Mutating a minibinder against a plasmid stabilization protein

The starting design is a helical minibinder of 87 residues, and its target is a plasmid stabilization protein from Sphingobacteriaceae. All structures and outcomes described here are computed predictions, and none comes from an experiment.

Target sequence: MAKEIIWSHKARIKLFAILEFYAKRNGNKKFSSKLYQKFTKEINLLVKHPELGMRSPIENVRGLIVLEYVIFYESNEYQIIIHSIWPTKQNPDQLKIL

Starting design: QTIEEFLELARRSGRYSEAEIIAWAAMIYAAMGEGREKLRELIRKLQEVARRDPAMRRLIEQFYRLKKEAGNEKLVRLLREILEGSQ

Predicted starting complex, target first:
Amino acid sequence: MAKEIIWSHKARIKLFAILEFYAKRNGNKKFSSKLYQKFTKEINLLVKHPELGMRSPIENVRGLIVLEYVIFYESNEYQIIIHSIWPTKQNPDQLKIL
Amino acid sequence: QTIEEFLELARRSGRYSEAEIIAWAAMIYAAMGEGREKLRELIRKLQEVARRDPAMRRLIEQFYRLKKEAGNEKLVRLLREILEGSQ
């Protein structure tokens, strides 16, 4: 049975912020669209391969590396839950996994 | 740095093997595109682990196939280099 992909409110806000940053920086949506497609493609692989991300310090939370980002997610029998997106170049003071 | 803080949390948790810590570090450095000397050191360590540990080599091969499917070029190059140097 295919698992449902659920985006937390925090993760959705972060994704939007990342996409808007590149759209504004570049003056067009070309890179933002590619980034979104890349996230979507790798996240969809989690349905069949929930172990694709590496274990994180938070129990039951894994980190999936996509480009310069780490996507923190959780998997159970019915769902893949996307908790947060962490830029790998981000200042440590801004790191919030959940 | 952000990477060092994340890795320190992982080490303190006691839930990770040294190979897992090295793999996290290598993947993050490859994703960032910085720290090439550190990344080369981590790659050599992972090649040694993959030579000694068939289970770890199989995990790396699985990651390689999945990252190729996803089109993650940076991680594909990393994983291929580890596999080729670990034969």

The binder lays helix 2 across a largely nonpolar patch of the target. Binder W24 rests against target M54, R55, G63, I65 and V70, with binder M27 beside it, while binder E20 forms a salt bridge with target R55. Binder F6, on helix 1, touches target P57 and W86, and binder R15 and Y16 hydrogen bond to the target loop running from R55 to P57. Helix 4 covers target L52 and reaches the target helix bearing K38, K41 and E42.

Each mutant is made from the best design so far, called the reference, and compared with it. The starting design is the first reference, and all mutations are in the binder.

1. The E20K and E69K mutant is predicted to bind more weakly. In the reference, binder E20 pairs with target R55, and the backbone of binder E69 hydrogen bonds to target K41. Both mutations put a positive charge near a positive target residue, so repulsion is plausible, but the mutant has no reliable modelled pose to check this against.

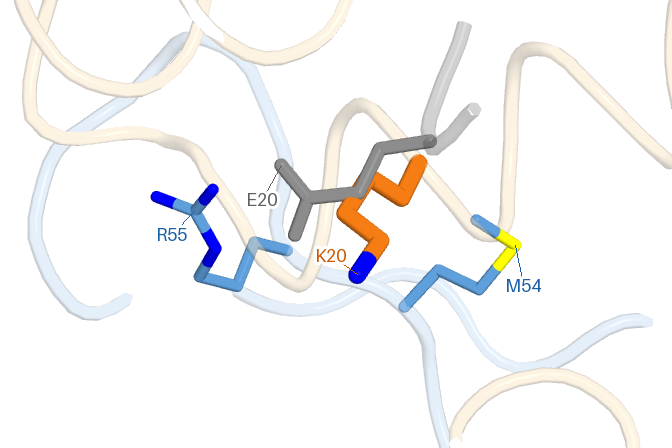
E20K near target M54 and R55, with the mutant laid onto the reference pose, the old side chain in gray, the new one in orange and target residues in blue. These views use one predicted model apiece and draw its polar contacts as dashes; only those that persist from model to model count as bonds in the text.

2. With I28Y and K74H, the binder is predicted to bind more weakly. Binder I28, on helix 2, lies against target T88 in the reference, while binder K74, on helix 5, only grazes target E68. Tyrosine may be too bulky for its site, although the mutant's placement is too uncertain to show a cause.

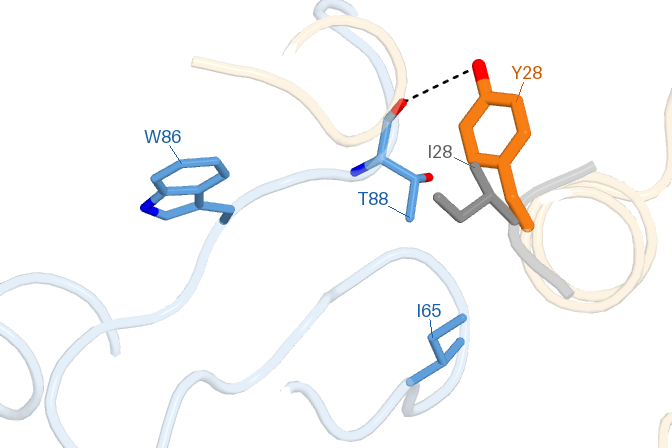
I28Y with target I65, W86 and T88.

3. R15N and K74R give a mutant that is predicted to bind about as tightly as the reference. Binder N15 keeps the loop's backbone hydrogen bond to target R55 but lacks the arginine's bond to the backbone of target P57. Binder R74 remains at the fringe of target E68. Neither original side chain seems essential here, and the reference stays.

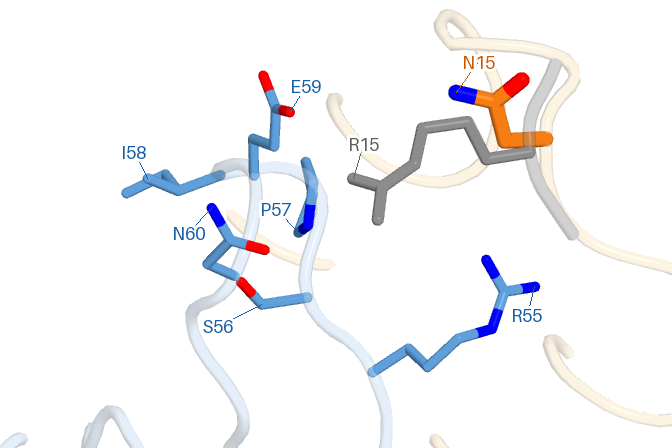
R15N beside the target loop from R55 to N60.

4. The single mutant Y16V is predicted to bind much more tightly. The tyrosine, in the loop before helix 2, lies along target R55, S56 and P57 and hydrogen bonds to their stretch of backbone, whereas valine touches only target S56. Some backbone hydrogen bonds elsewhere also disappear, but binder A10 and S13 now meet target P57, and binder R15 lies against target E59. The smaller side chain probably lets helix 1 settle onto the target loop, a fit worth more than the lost bonds. This mutant becomes the reference.

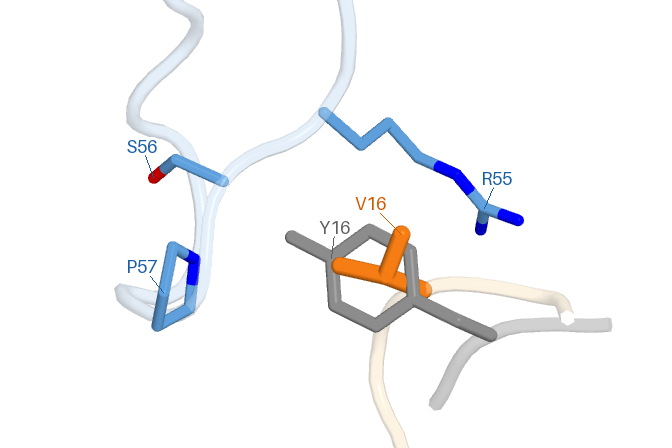
Y16V with target R55, S56 and P57.

5. Carrying R15M and K67D, the binder is predicted to bind much more weakly. Binder M15 touches target P57 and E59 but cannot keep the arginine's salt bridge to the latter. On helix 4, binder D67 loses the lysine's salt bridge with target E42 and its hydrogen bond to the backbone of target I65. An aspartate near that glutamate may also be repelled, though the two mutations' effects cannot be separated.

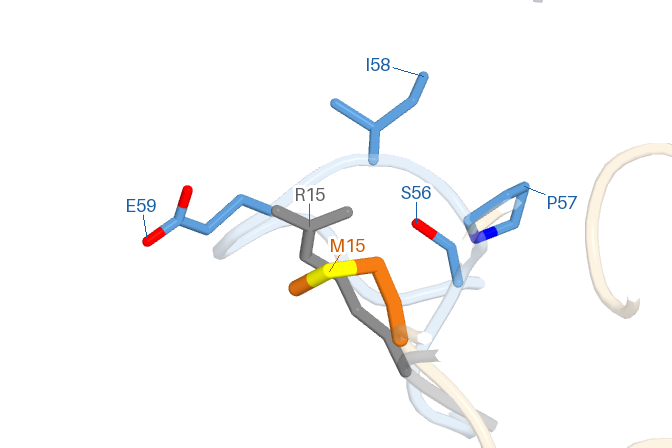
R15M with target S56, P57, I58 and E59.

6. The mutant combining S13V and V16Q is predicted to bind far more weakly. In the reference, binder S13 and V16 sit against target P57 and S56, respectively. Larger side chains could spoil this close approach, but no dependable pose emerges to support the idea.

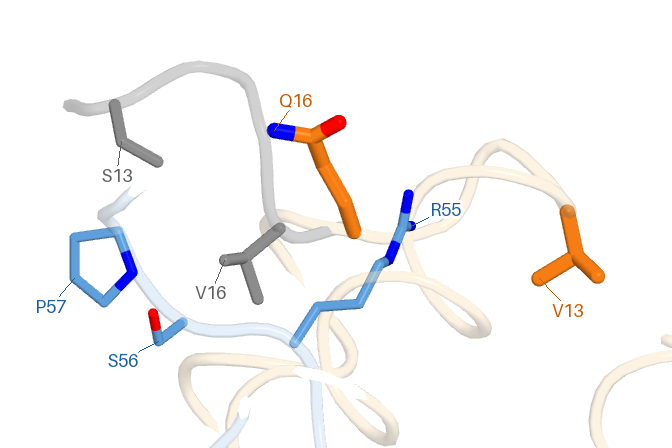
V16Q and S13V laid onto the reference pose, near target R55, S56 and P57.

7. T2S with L9R leaves predicted binding essentially unchanged. Near the binder's N-terminus, serine keeps the threonine's hydrogen bond to the backbone of target T88 but gives up its packing against target Q90, N91 and P92. Binder R9, on helix 1, adds a hydrogen bond to the backbone of target P92. Gain and loss may cancel, and neither mutation is kept.

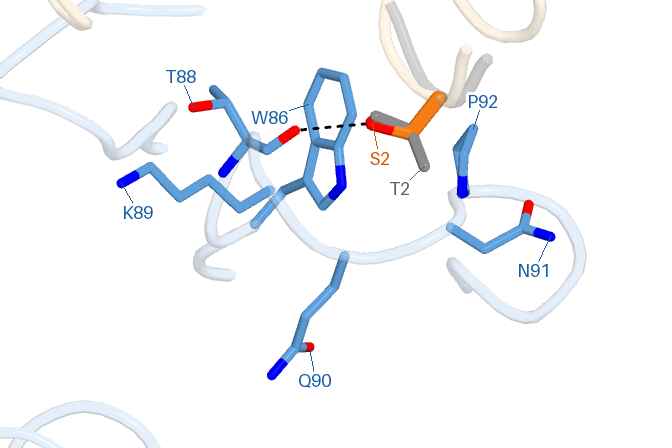
T2S with target W86 and the stretch from T88 to P92.

8. The L9F and I28F mutant is predicted to bind more weakly. Binder F9 lies against target P57 and I58, where leucine made only glancing contact, and binder F28 reaches target V70 as well as T88. Binder T2, however, loses its hydrogen bond to target T88. The contacts do not clearly explain the result, and added packing need not mean a better fit.

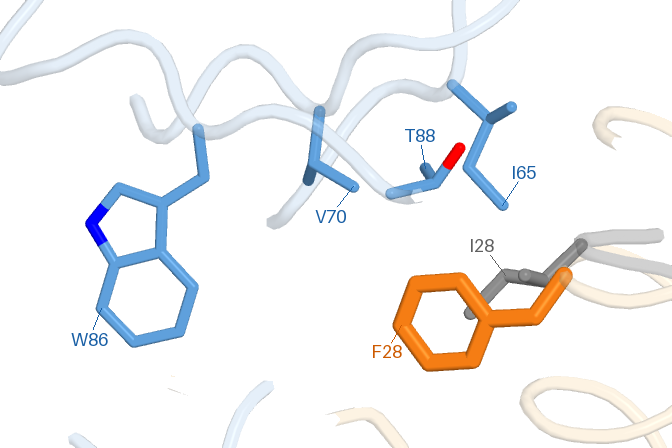
I28F with target I65, V70, W86 and T88.

9. With F6T and E20Q, the design is predicted to bind much more weakly. Binder F6 nestles among target P57, F72 and W86 in the reference, and binder E20 pairs with target R55. Threonine presumably leaves that nonpolar site underfilled, and glutamine lacks the charge for a salt bridge. Either could matter, and the mutant cannot be placed on the target with confidence.

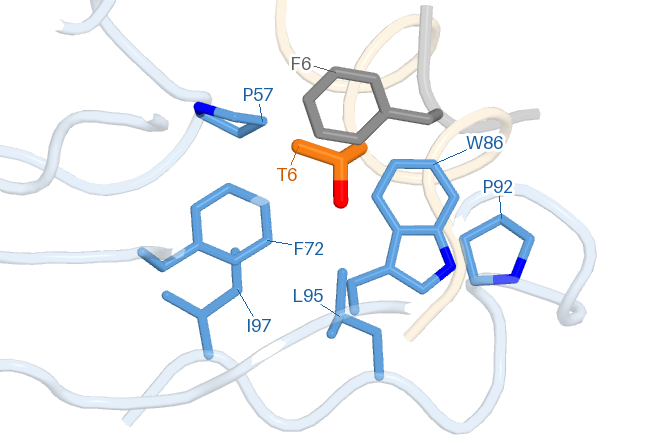
F6T laid onto the reference pose, among target residues including P57, F72 and W86.

10. I3E and K67R produce a mutant that is predicted to bind far more weakly. Binder R67 keeps the salt bridge with target E42 but not the hydrogen bond to target I65. Binder E3 forms a backbone-to-backbone bond with target T88, which isoleucine only brushed, while binder T2 loses its own bond there. A disturbed N-terminus or a poorly fitting arginine could be responsible.

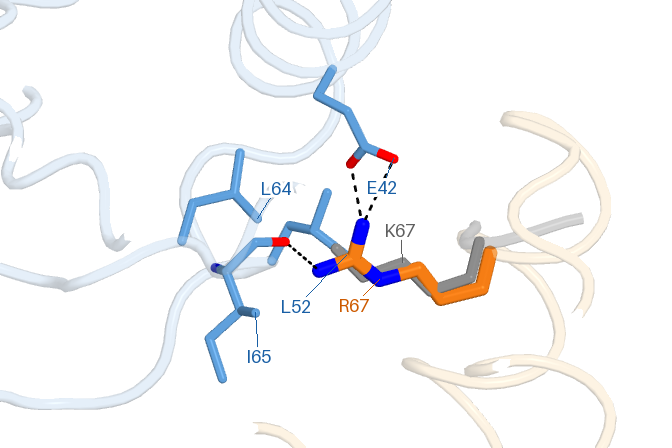
K67R with target E42, L52, L64 and I65.

11. The Q1M and I28L mutant is predicted to bind more tightly. Binder Q1 has no lasting contact, whereas M1 hydrogen bonds through its backbone to target W86. At binder position 28, packing shifts from target T88 to I65, so leucine's different branching may suit the nonpolar patch better. Binder T2 loses contacts, while binder R15 regains its bond to the backbone of target P57. Neither mutation can be credited alone, and both enter the reference.

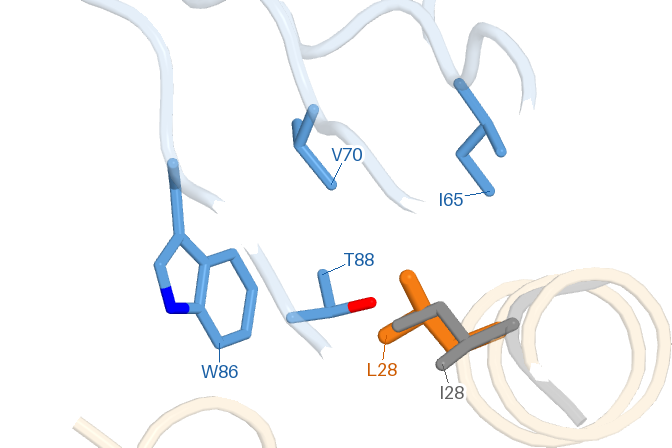
I28L with target I65, V70, W86 and T88.

12. With M1S and W24I, the binder is predicted to bind much more weakly. In the reference, binder W24 spans target M54, G63, I65 and V70 and donates a hydrogen bond to the backbone of target R55. Isoleucine offers neither the broad ring nor the donor. That is a likely cause, but the pose is uncertain and binder M1 is replaced too.

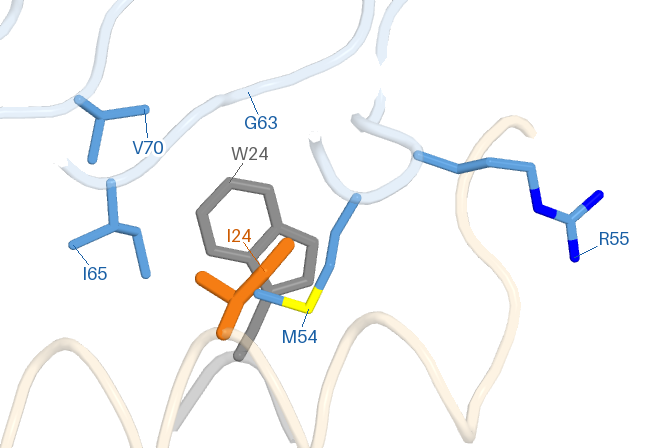
W24I laid onto the reference pose, with target M54, R55, G63, I65 and V70.

13. The M1S and W24Y mutant is also predicted to bind much more weakly. Binder Y24 hydrogen bonds to the backbone of target M54 and R55 and still touches target I65, but it no longer covers target G63 and V70. Binder S1 loses the bond to target W86. Tryptophan's full ring system appears valuable, with the caveat that both of its replacements come with M1S.

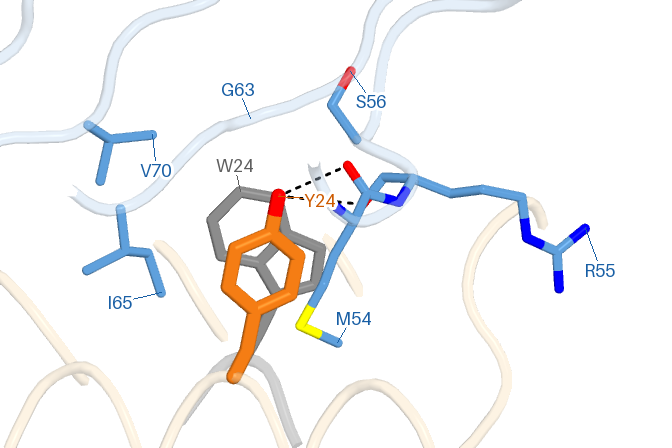
W24Y with target M54, R55, S56, G63, I65 and V70.

14. L28Y alone gives a binder that is predicted to bind far more weakly. The tyrosine lies against target T88 instead of I65, and binder M1 loses its hydrogen bond to target W86. Here the loss belongs to one mutation. Together with mutants 2 and 8, it suggests that an aromatic ring fits this site poorly.

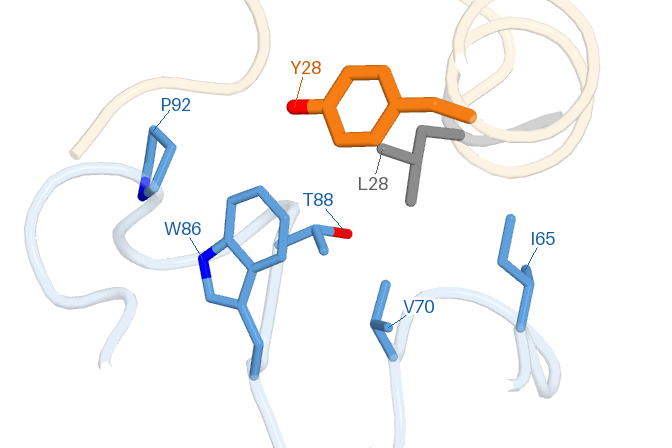
L28Y with target I65, V70, W86, T88 and P92.

15. The F63Q and E69H mutant is predicted to bind more tightly. On helix 4, binder F63 touches target M54 in the reference, whereas Q63 lies against target L52 and hydrogen bonds to its backbone. Binder H69 only skims target K41, giving up a backbone bond to it and contact with target L45. Elsewhere, binder L28 gains contact with target W86, and binder L59 with target L52. Glutamine's amide may suit the exposed backbone of this loop, though its effect is not isolated. Both mutations are carried forward.

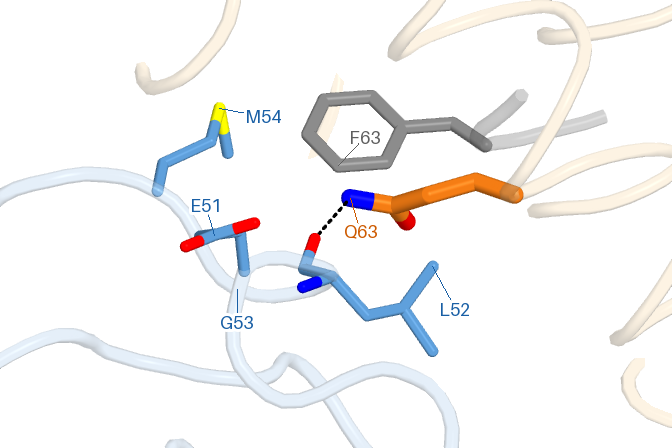
F63Q with target E51, L52, G53 and M54.

16. Combining I3F and M27F yields a design that is predicted to bind more weakly. Binder F3 rests on target W86, and binder F27 touches target I65 in addition to the methionine's partner, target M54. Meanwhile, binder M1 and L28 both lose their hold on target W86. The new rings may displace neighbours that already fit well.

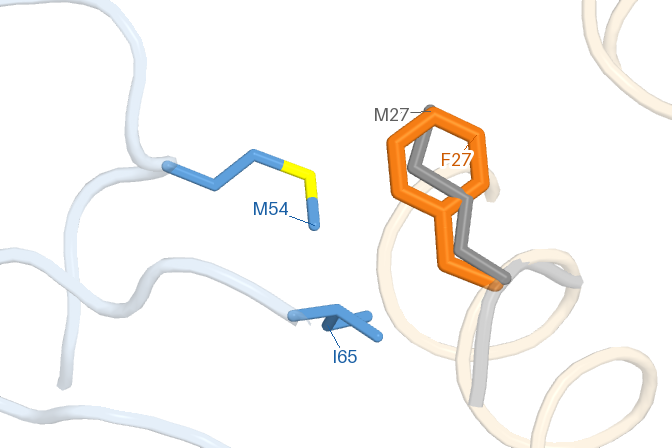
M27F with target M54 and I65.

17. The single mutant K67A is predicted to bind about as tightly as the reference. Alanine loses both the salt bridge with target E42 and the hydrogen bond to target I65. These contacts seem to add little overall, perhaps because charged groups must shed water to pair, or because other contacts compensate. Their loss alone is therefore unlikely to explain mutants 5 and 10. The reference keeps its lysine.

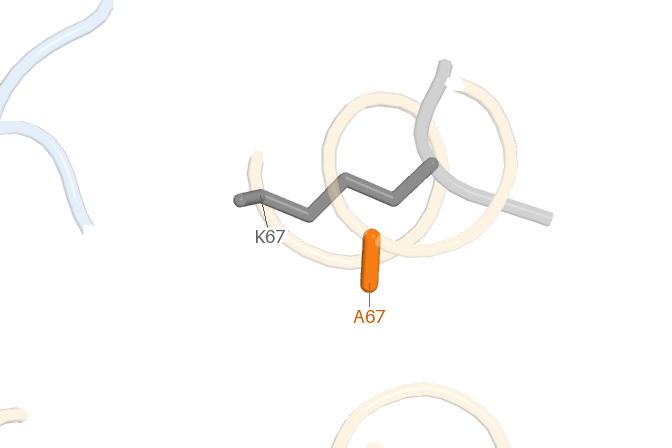
K67A with the reference binder laid onto the mutant's pose and no target residue close enough to be drawn.

The best design overall is mutant 15, which carries Q1M, Y16V, I28L, F63Q and E69H. It is predicted to bind much more tightly than the starting design, and its interface is modelled with confidence.

Final design: MTIEEFLELARRSGRVSEAEIIAWAAMLYAAMGEGREKLRELIRKLQEVARRDPAMRRLIEQQYRLKKHAGNEKLVRLLREILEGSQ

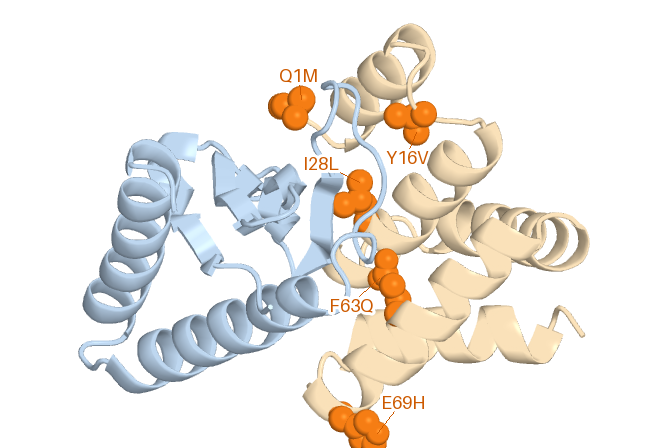
The whole final complex, with the target in pale blue, the binder in pale orange and the side chains that differ from the start as orange spheres.

Against this target, the predictions favor a closely fitted nonpolar core. Binder position 24 appears best served by tryptophan, covering target M54, G63, I65 and V70, and position 6 by phenylalanine, against target P57, F72 and W86, although both conclusions rest on double mutants. The clearest evidence concerns size. Valine is favored over tyrosine at binder position 16, where it seems to let helix 1 approach target P57, and leucine is favored over tyrosine at position 28, beside target I65 and W86.

Around that core, the favored binder has M1 against target W86, Q63 bonded to the backbone of target L52, E20 paired with target R55, and R15 paired with target E59. Binder position 67 accepts alanine about as well as lysine, so not every salt bridge needs preserving. The predictions argue against shrinking the aromatic anchors, placing like charges opposite target R55, K41 or E42, and adding rings simply to gain contact, above all at binder positions 16 and 28.